Interviewer: An arginine stands out on a strand of this site, beside a helix rich in acidic residues. The target is a bacterial protein containing a transcriptional coactivator p15 (PC4) C-terminal domain, and the binder is a nanobody, numbered sequentially along its chain.

Target: MATENKKPNKPLHKIRLGAIQADIWEQVPEKGQPFLTVSFTRSYKNNSDEWKNGHSFSQEHLDTLRDVTLEAKEWMRQHPLSKATAA

Starting nanobody: QVQLVESGGGLVQAGGSLRLSCAASGRTSDINQVGWFRQAPGKERESVAAIRTSRGITHYADSVKGRFTISRDNSKNTVYLQMNSLKPEDTAVYYCAAGSSVFSTYPSDYDYWGQGTQVTVSS

Predicted starting complex, target first:
Amino acid sequence: MATENKKPNKPLHKIRLGAIQADIWEQVPEKGQPFLTVSFTRSYKNNSDEWKNGHSFSQEHLDTLRDVTLEAKEWMRQHPLSKATAA
Amino acid sequence: QVQLVESGGGLVQAGGSLRLSCAASGRTSDINQVGWFRQAPGKERESVAAIRTSRGITHYADSVKGRFTISRDNSKNTVYLQMNSLKPEDTAVYYCAAGSSVFSTYPSDYDYWGQGTQVTVSS
């Protein structure tokens, strides 16, 4: 019995440095090959002391974002979803 | 399955330097990150520095940037923390930790921990 596998509700890989996180996702289009994307978030507390995730970054977070980005890029290089066939 | 042993701690005057070592043994081929954490009395354990075991991608806590350097000798399965310009607030027990999953500053992402080495910086 063939099953229609739903994409899990979690990323393939995660990087967590301080308040900065990257999530790497497999995207599976209806047609075409799967590919990877990465999303970046920053954790913060709102005015009600609740932890939230945002997509904007202050100057003080940019060095950490750089480190997260470098690691995400390296991870994606090491874990390709498909390999192009050399002719 | 992985054992970590720290060394190099001790007493040093403010402005001085120390080099900590973390020797790994056992099934180290699965390890993809090594991190240094520290804990001062009455405080929570905090990330100091981390290194990815391939390509040498590193991350440092803001409080140690420019003063501390993490490095790795792959041939000896050893990670170092060079600590320069030490301050009294660097006084803590320093722990080496290793993980096989995500690159992280969070202790919960590290599977193996050393016993710790004391660093004391006198003013």

Designer: That is the target's Arg16, which faces the binder's CDR3 loop, while CDR2 lies along the helix. Every structure and outcome here is predicted, not measured.

Interviewer: The binder's His59 touches the target's Leu17 and Thr64 and hydrogen-bonds to Asp67. Its Phe103 lies against Leu17 and Glu71 and pairs backbones with Arg16. With His59Lys and Phe103Asn, would it hold on more firmly?

Designer: No, less firmly, by prediction. The mutant has no reliable placement. Either substitution could disturb the packing around Leu17.

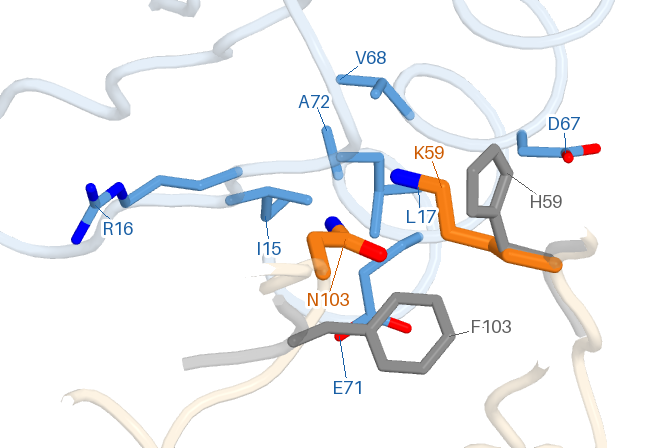
His59Lys and Phe103Asn overlaid on the earlier pose near Leu17, Asp67 and Glu71, with old side chains gray, new ones orange and target residues blue. The close-ups each come from a single predicted structure, whose polar contacts are dashed; some don't hold up in repeat predictions, and the text doesn't count them.

Interviewer: The binder's Ser104 hydrogen-bonds to the backbone of the target's Arg16. Does Ser104Tyr improve or worsen binding?

Designer: It greatly worsens predicted binding, and no convincing pose emerges. A bulky ring may not fit so near the strand.

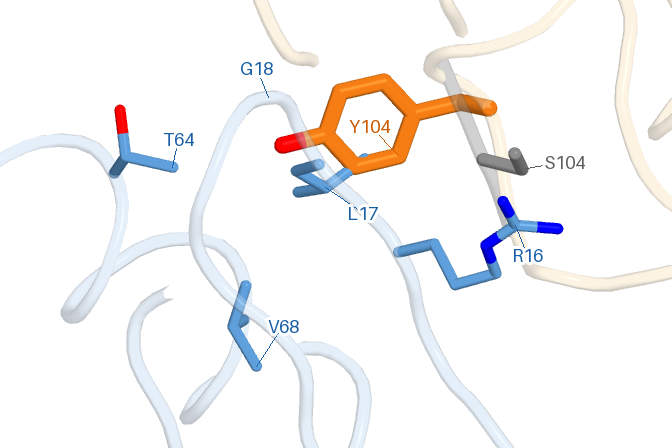
Ser104Tyr overlaid on the earlier pose near Arg16, Leu17 and Gly18.

Interviewer: The binder's Arg52 forms a salt bridge with the target's Glu71 and a hydrogen bond with Gln78. Is binding better after Arg52Ile?

Designer: No, it's predicted to be far worse, with the pose uncertain. Isoleucine can supply neither interaction, which probably explains it.

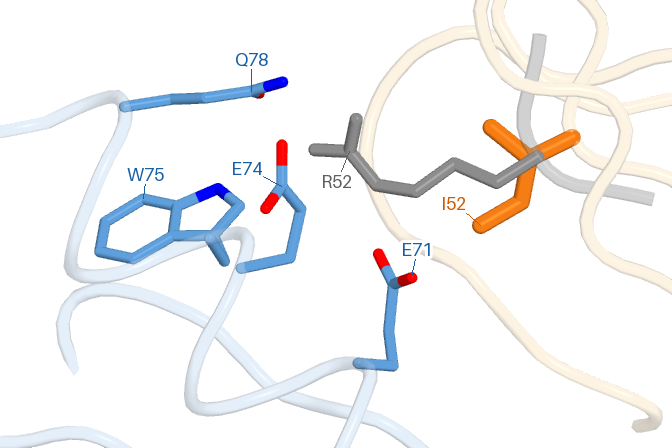
Arg52Ile with the target's Glu71, Glu74, Trp75 and Gln78.

Interviewer: Suppose I'm ordering Tyr106Trp. The tyrosine rests on the target's Arg16 and hydrogen-bonds to the Gly18 backbone. Is the mutant better or worse than the running best?

Designer: Worse; expected binding drops, and there is no dependable pose. Tryptophan is still aromatic, but its larger ring lacks the hydroxyl that may tie it to Gly18.

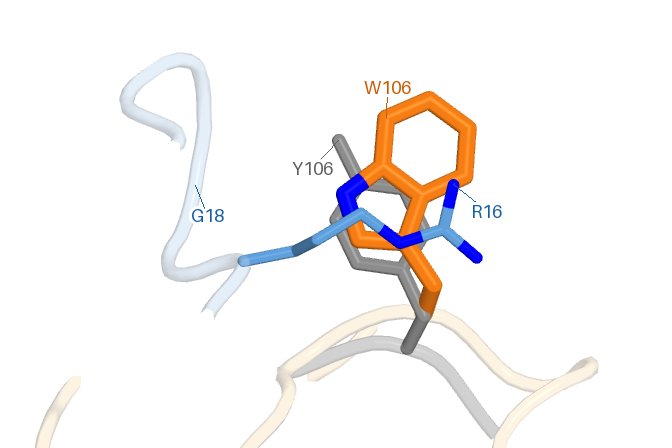
Tyr106Trp with the target's Arg16 and Gly18.

Interviewer: Phe103 and Ser104 both bond to the target's Arg16 backbone. Would Phe103Asn with Ser104Asp give a firmer hold?

Designer: No, a much weaker one is predicted, without a settled pose. Lost hydrophobic packing or a new charge near the acidic helix could be responsible.

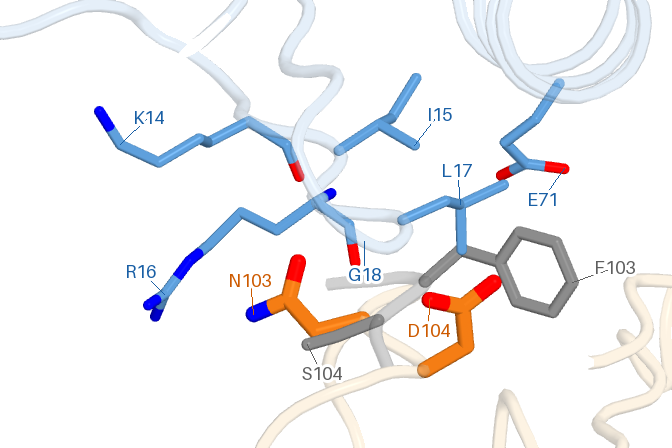
Phe103Asn and Ser104Asp overlaid on the earlier pose near Arg16, Leu17 and Glu71.

Interviewer: Can you tell me what Phe103Leu does, where the ring meets the target's Leu17 and Glu71?

Designer: It sharply worsens computed binding, and the placement is unreliable. Leucine is hydrophobic too, so shape may matter here.

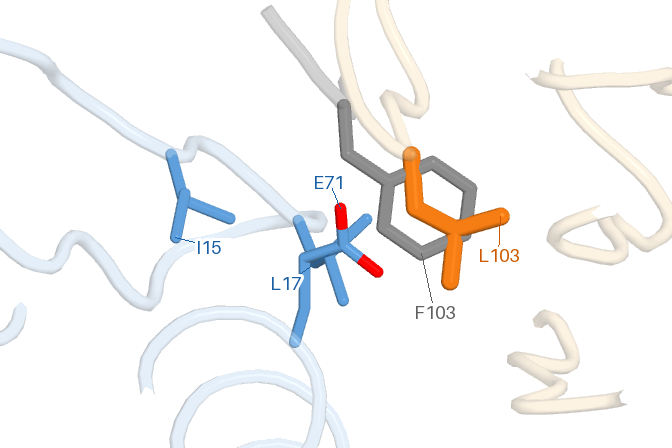
Phe103Leu with the target's Ile15, Leu17 and Glu71.

Interviewer: The binder's Arg55 forms a salt bridge with the target's Glu74 but sits near the like-charged Arg77. Its Val102 touches Lys14. Is binding better after Arg55Gly and Val102Ser?

Designer: Better, yes, in the prediction, and both are carried forward. Gly55 makes no lasting contact, Ser102 hydrogen-bonds to the Lys14 backbone, and the binder's Ser54 gains a bond to Gln78. Residues 103 to 105 lose some hydrogen bonds to the Arg16 backbone. Relieved repulsion or the new bonds may outweigh the losses, but neither substitution can claim the credit alone.

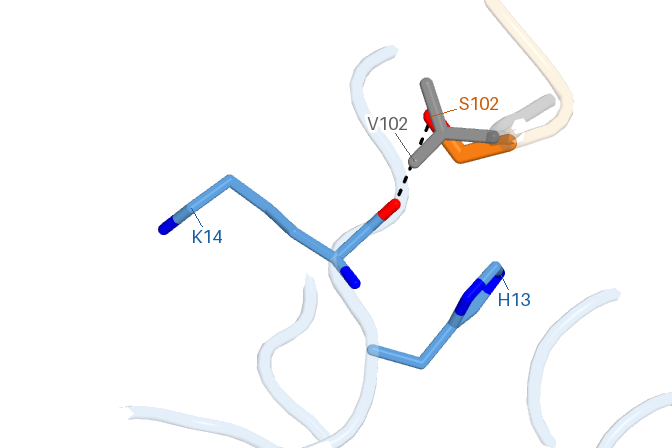
Val102Ser with the target's His13 and Lys14.

Interviewer: The binder's Thr58 only grazes the target's Asp67. Would Thr58Asn be a better or worse order than the running best?

Designer: Worse; modelled binding drops. Asn58 has no stable contact, and the neighbouring Ile57 loses its packing on Glu74, although Thr105 regains a bond to the Arg16 backbone. Threonine may help hold CDR2 in shape.

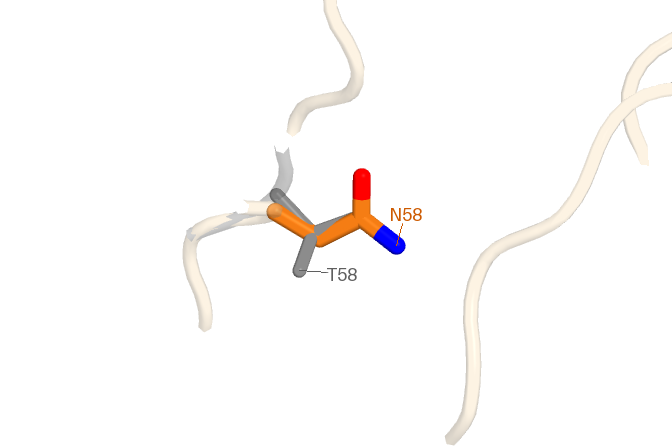
Thr58Asn, with the old binder overlaid on the new pose and no target residue close enough to draw.

Interviewer: Gln33, in CDR1, has no consistent contact with the target. Would Gln33His hold on more firmly?

Designer: Yes, more firmly, by prediction, so it joins the running best. Histidine makes no consistent contact either, so the contacts don't explain the gain.

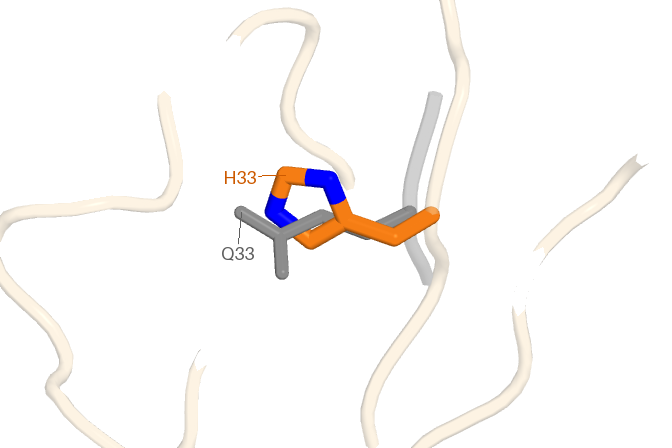
Gln33His, with no target residue close enough to draw.

Interviewer: The binder's Ser102 bonds to the target's Lys14 backbone. Does Ser102Gln improve or worsen binding?

Designer: It worsens predicted binding. Glutamine keeps that bond and adds packing on Lys14, so the contacts offer no clear reason. A small residue may simply suit the loop.

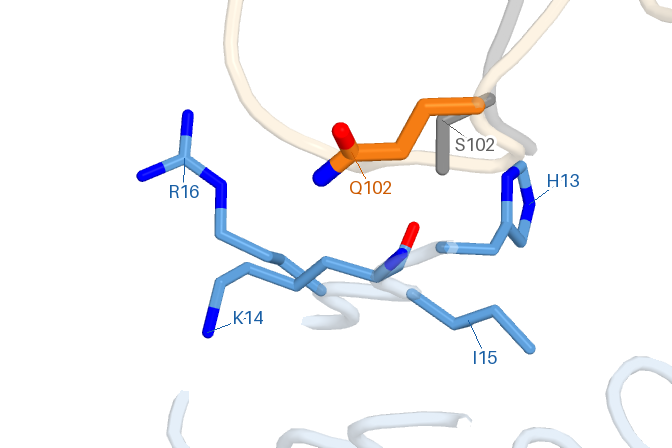
Ser102Gln with the target's His13, Lys14, Ile15 and Arg16.

Interviewer: In the running best, Ser101 brushes the target's His13, and Ser104 brushes Arg16 and Leu17. Is binding better after Ser101Gln and Ser104Arg?

Designer: No, it's expected to be far worse, with no trustworthy pose. Crowding at 104 would fit the tyrosine result, but Gln101 could contribute too.

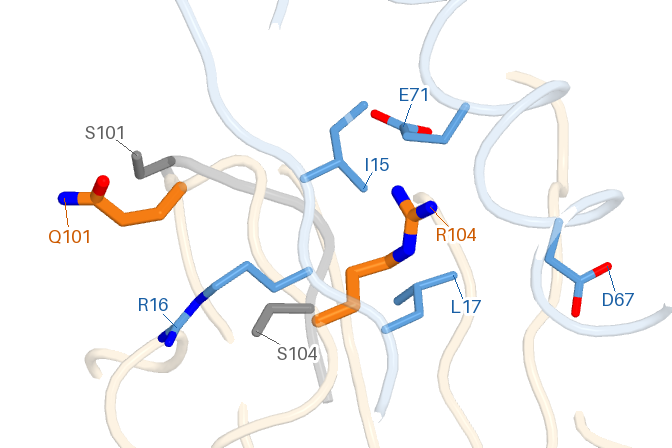
Ser101Gln and Ser104Arg overlaid on the earlier pose near Arg16, Leu17 and Glu71.

Interviewer: I'm considering His59Val. The histidine lies against the target's Leu17, Thr64 and Asp67, hydrogen-bonding to the last. Better or worse?

Designer: Much worse in the model, which finds no secure placement. Valine is shorter and cannot bond to Asp67 through its side chain. Histidine probably suits this spot by combining a flat ring with a polar edge.

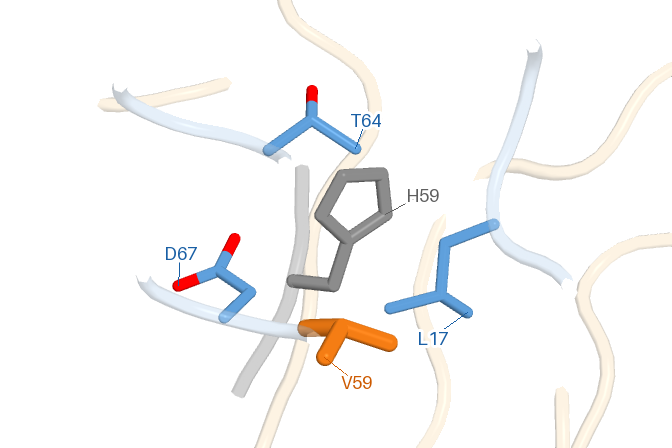
His59Val with the target's Leu17, Thr64 and Asp67.

Interviewer: Tyr106 now contacts the target's Arg16 and Gly18, still bonding to the Gly18 backbone. Would Tyr106Arg hold more firmly?

Designer: No, less firmly, as computed. Arginine still touches Arg16 but loses both interactions with Gly18. As with tryptophan, the missing hydroxyl may matter, and here two positive charges also meet.

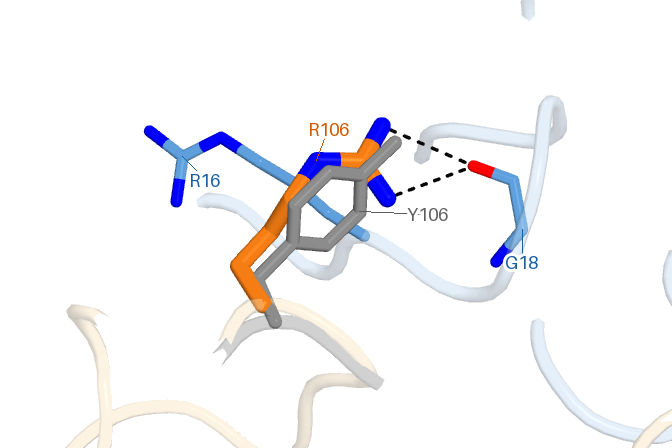
Tyr106Arg with the target's Arg16 and Gly18.

Interviewer: The binder's Ser101 lightly touches the target's His13, and its Asp109 forms a salt bridge with Arg16. Do Ser101Lys and Asp109Gly improve or worsen binding?

Designer: They worsen predicted binding greatly and leave the pose in doubt. Together they remove Arg16's charge partner and add positive charge near a basic strand. Either could hurt.

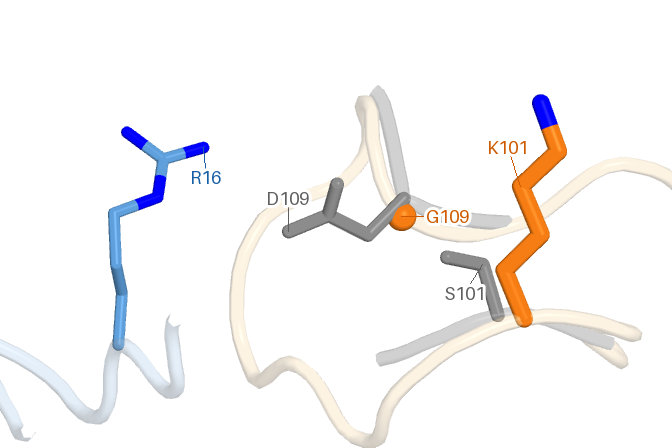
Ser101Lys and Asp109Gly overlaid on the earlier pose near Arg16.

Interviewer: Phe103 still sits against the target's Leu17 and Glu71. Is binding better after Phe103Ile?

Designer: Yes, far better by prediction, and it is carried forward. Isoleucine keeps both contacts, and the binder's Ser102 gains packing on Ile15, while Tyr106 stops packing on Gly18. Unlike leucine, isoleucine branches right beside the backbone, which may favor an extended shape along the strand. Leucine was tried in the starting design, though, so the comparison is imperfect.

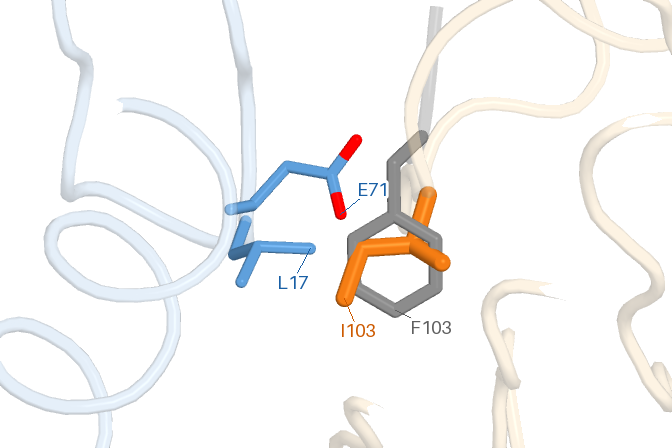
Phe103Ile with the target's Leu17 and Glu71.

Interviewer: Arg52 lies along the target's Glu71 and Glu74, with its salt bridge and Gln78 bond intact. Tyr106 meets Arg16 and the Gly18 backbone. If I order Arg52His with Tyr106Ser, do I get better or worse binding?

Designer: Far worse, the prediction says. His52 touches both glutamates but loses the salt bridge and the Gln78 bond, and Ser106 hardly reaches Arg16. CDR3 gains hydrogen bonds to His13, Glu71 and Arg16 while losing Ser104's, apparently too little compensation. Both new side chains may be too short.

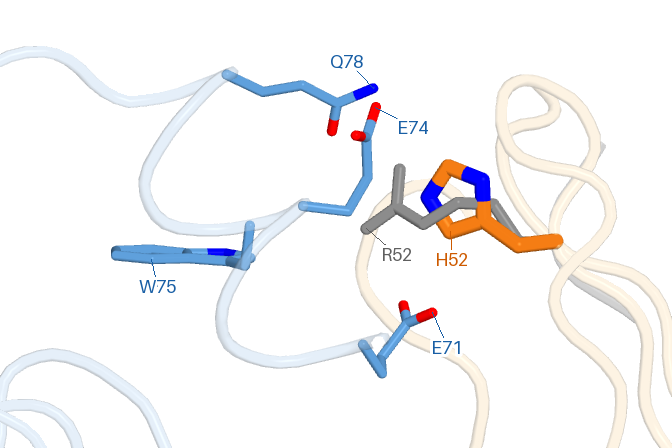
Arg52His with the target's Glu71, Glu74, Trp75 and Gln78.

Interviewer: The binder's Thr105 pairs backbones with the target's Arg16, touches Leu17 and bonds to the Gly18 backbone. Would Thr105Val hold more firmly?

Designer: No, a weaker hold is predicted. Valine keeps the Leu17 contact but neither hydrogen bond. Ser104's bond to Arg16 and Ser102's packing on Ile15 also go, though Ser54 gains a bond to Glu74. The two side chains are similar in shape, so threonine's hydroxyl probably helps align the loop.

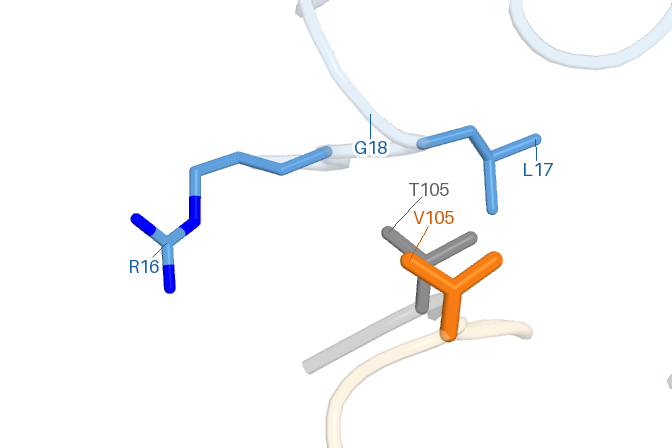
Thr105Val with the target's Arg16, Leu17 and Gly18.

Interviewer: Which design comes out best overall?

Designer: The one carrying Gln33His, Arg55Gly, Val102Ser and Phe103Ile. It has a confidently modelled interface and is predicted to bind far better than the start.

Final nanobody: QVQLVESGGGLVQAGGSLRLSCAASGRTSDINHVGWFRQAPGKERESVAAIRTSGGITHYADSVKGRFTISRDNSKNTVYLQMNSLKPEDTAVYYCAAGSSSISTYPSDYDYWGQGTQVTVSS

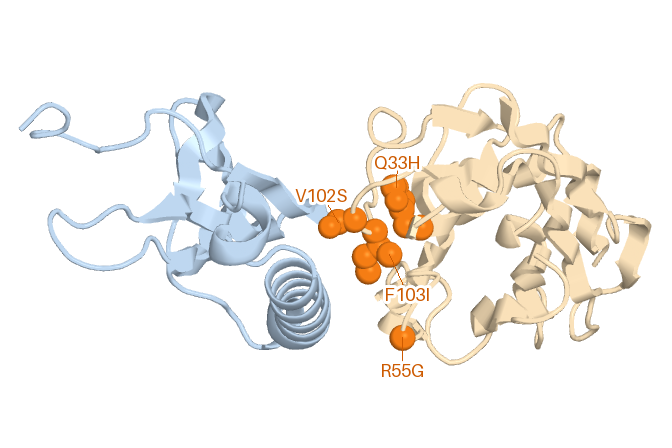
The final complex, with the target pale blue, the binder pale orange and the changed side chains as orange spheres.

Interviewer: What does this target want from a binder?

Designer: Along the strand, the predictions favor a CDR3 that bonds to the backbone of Arg16 and Gly18 through a small Ser104 and the hydroxyl-bearing Thr105 and Tyr106, with an acidic Asp109 facing the Arg16 side chain. They favor a compact, branched Ile103 against Leu17 and Glu71, beside a small, polar Ser102 that ends up bonding to His13 and Glu71.

Along the helix, they favor a long, positive Arg52 reaching Glu71 and Gln78, and His59 bonding to Asp67. The binder's Ile57 adds packing and its Lys65 pairs with Asp63, though neither was varied. They disfavor bulk at 104, leucine at 103, and trading away the hydrogen bonds at 52, 59, 105 and 106. Positive charge helps only in the right place: Arg52 appears necessary, while Arg55, near the target's Arg77, appears dispensable.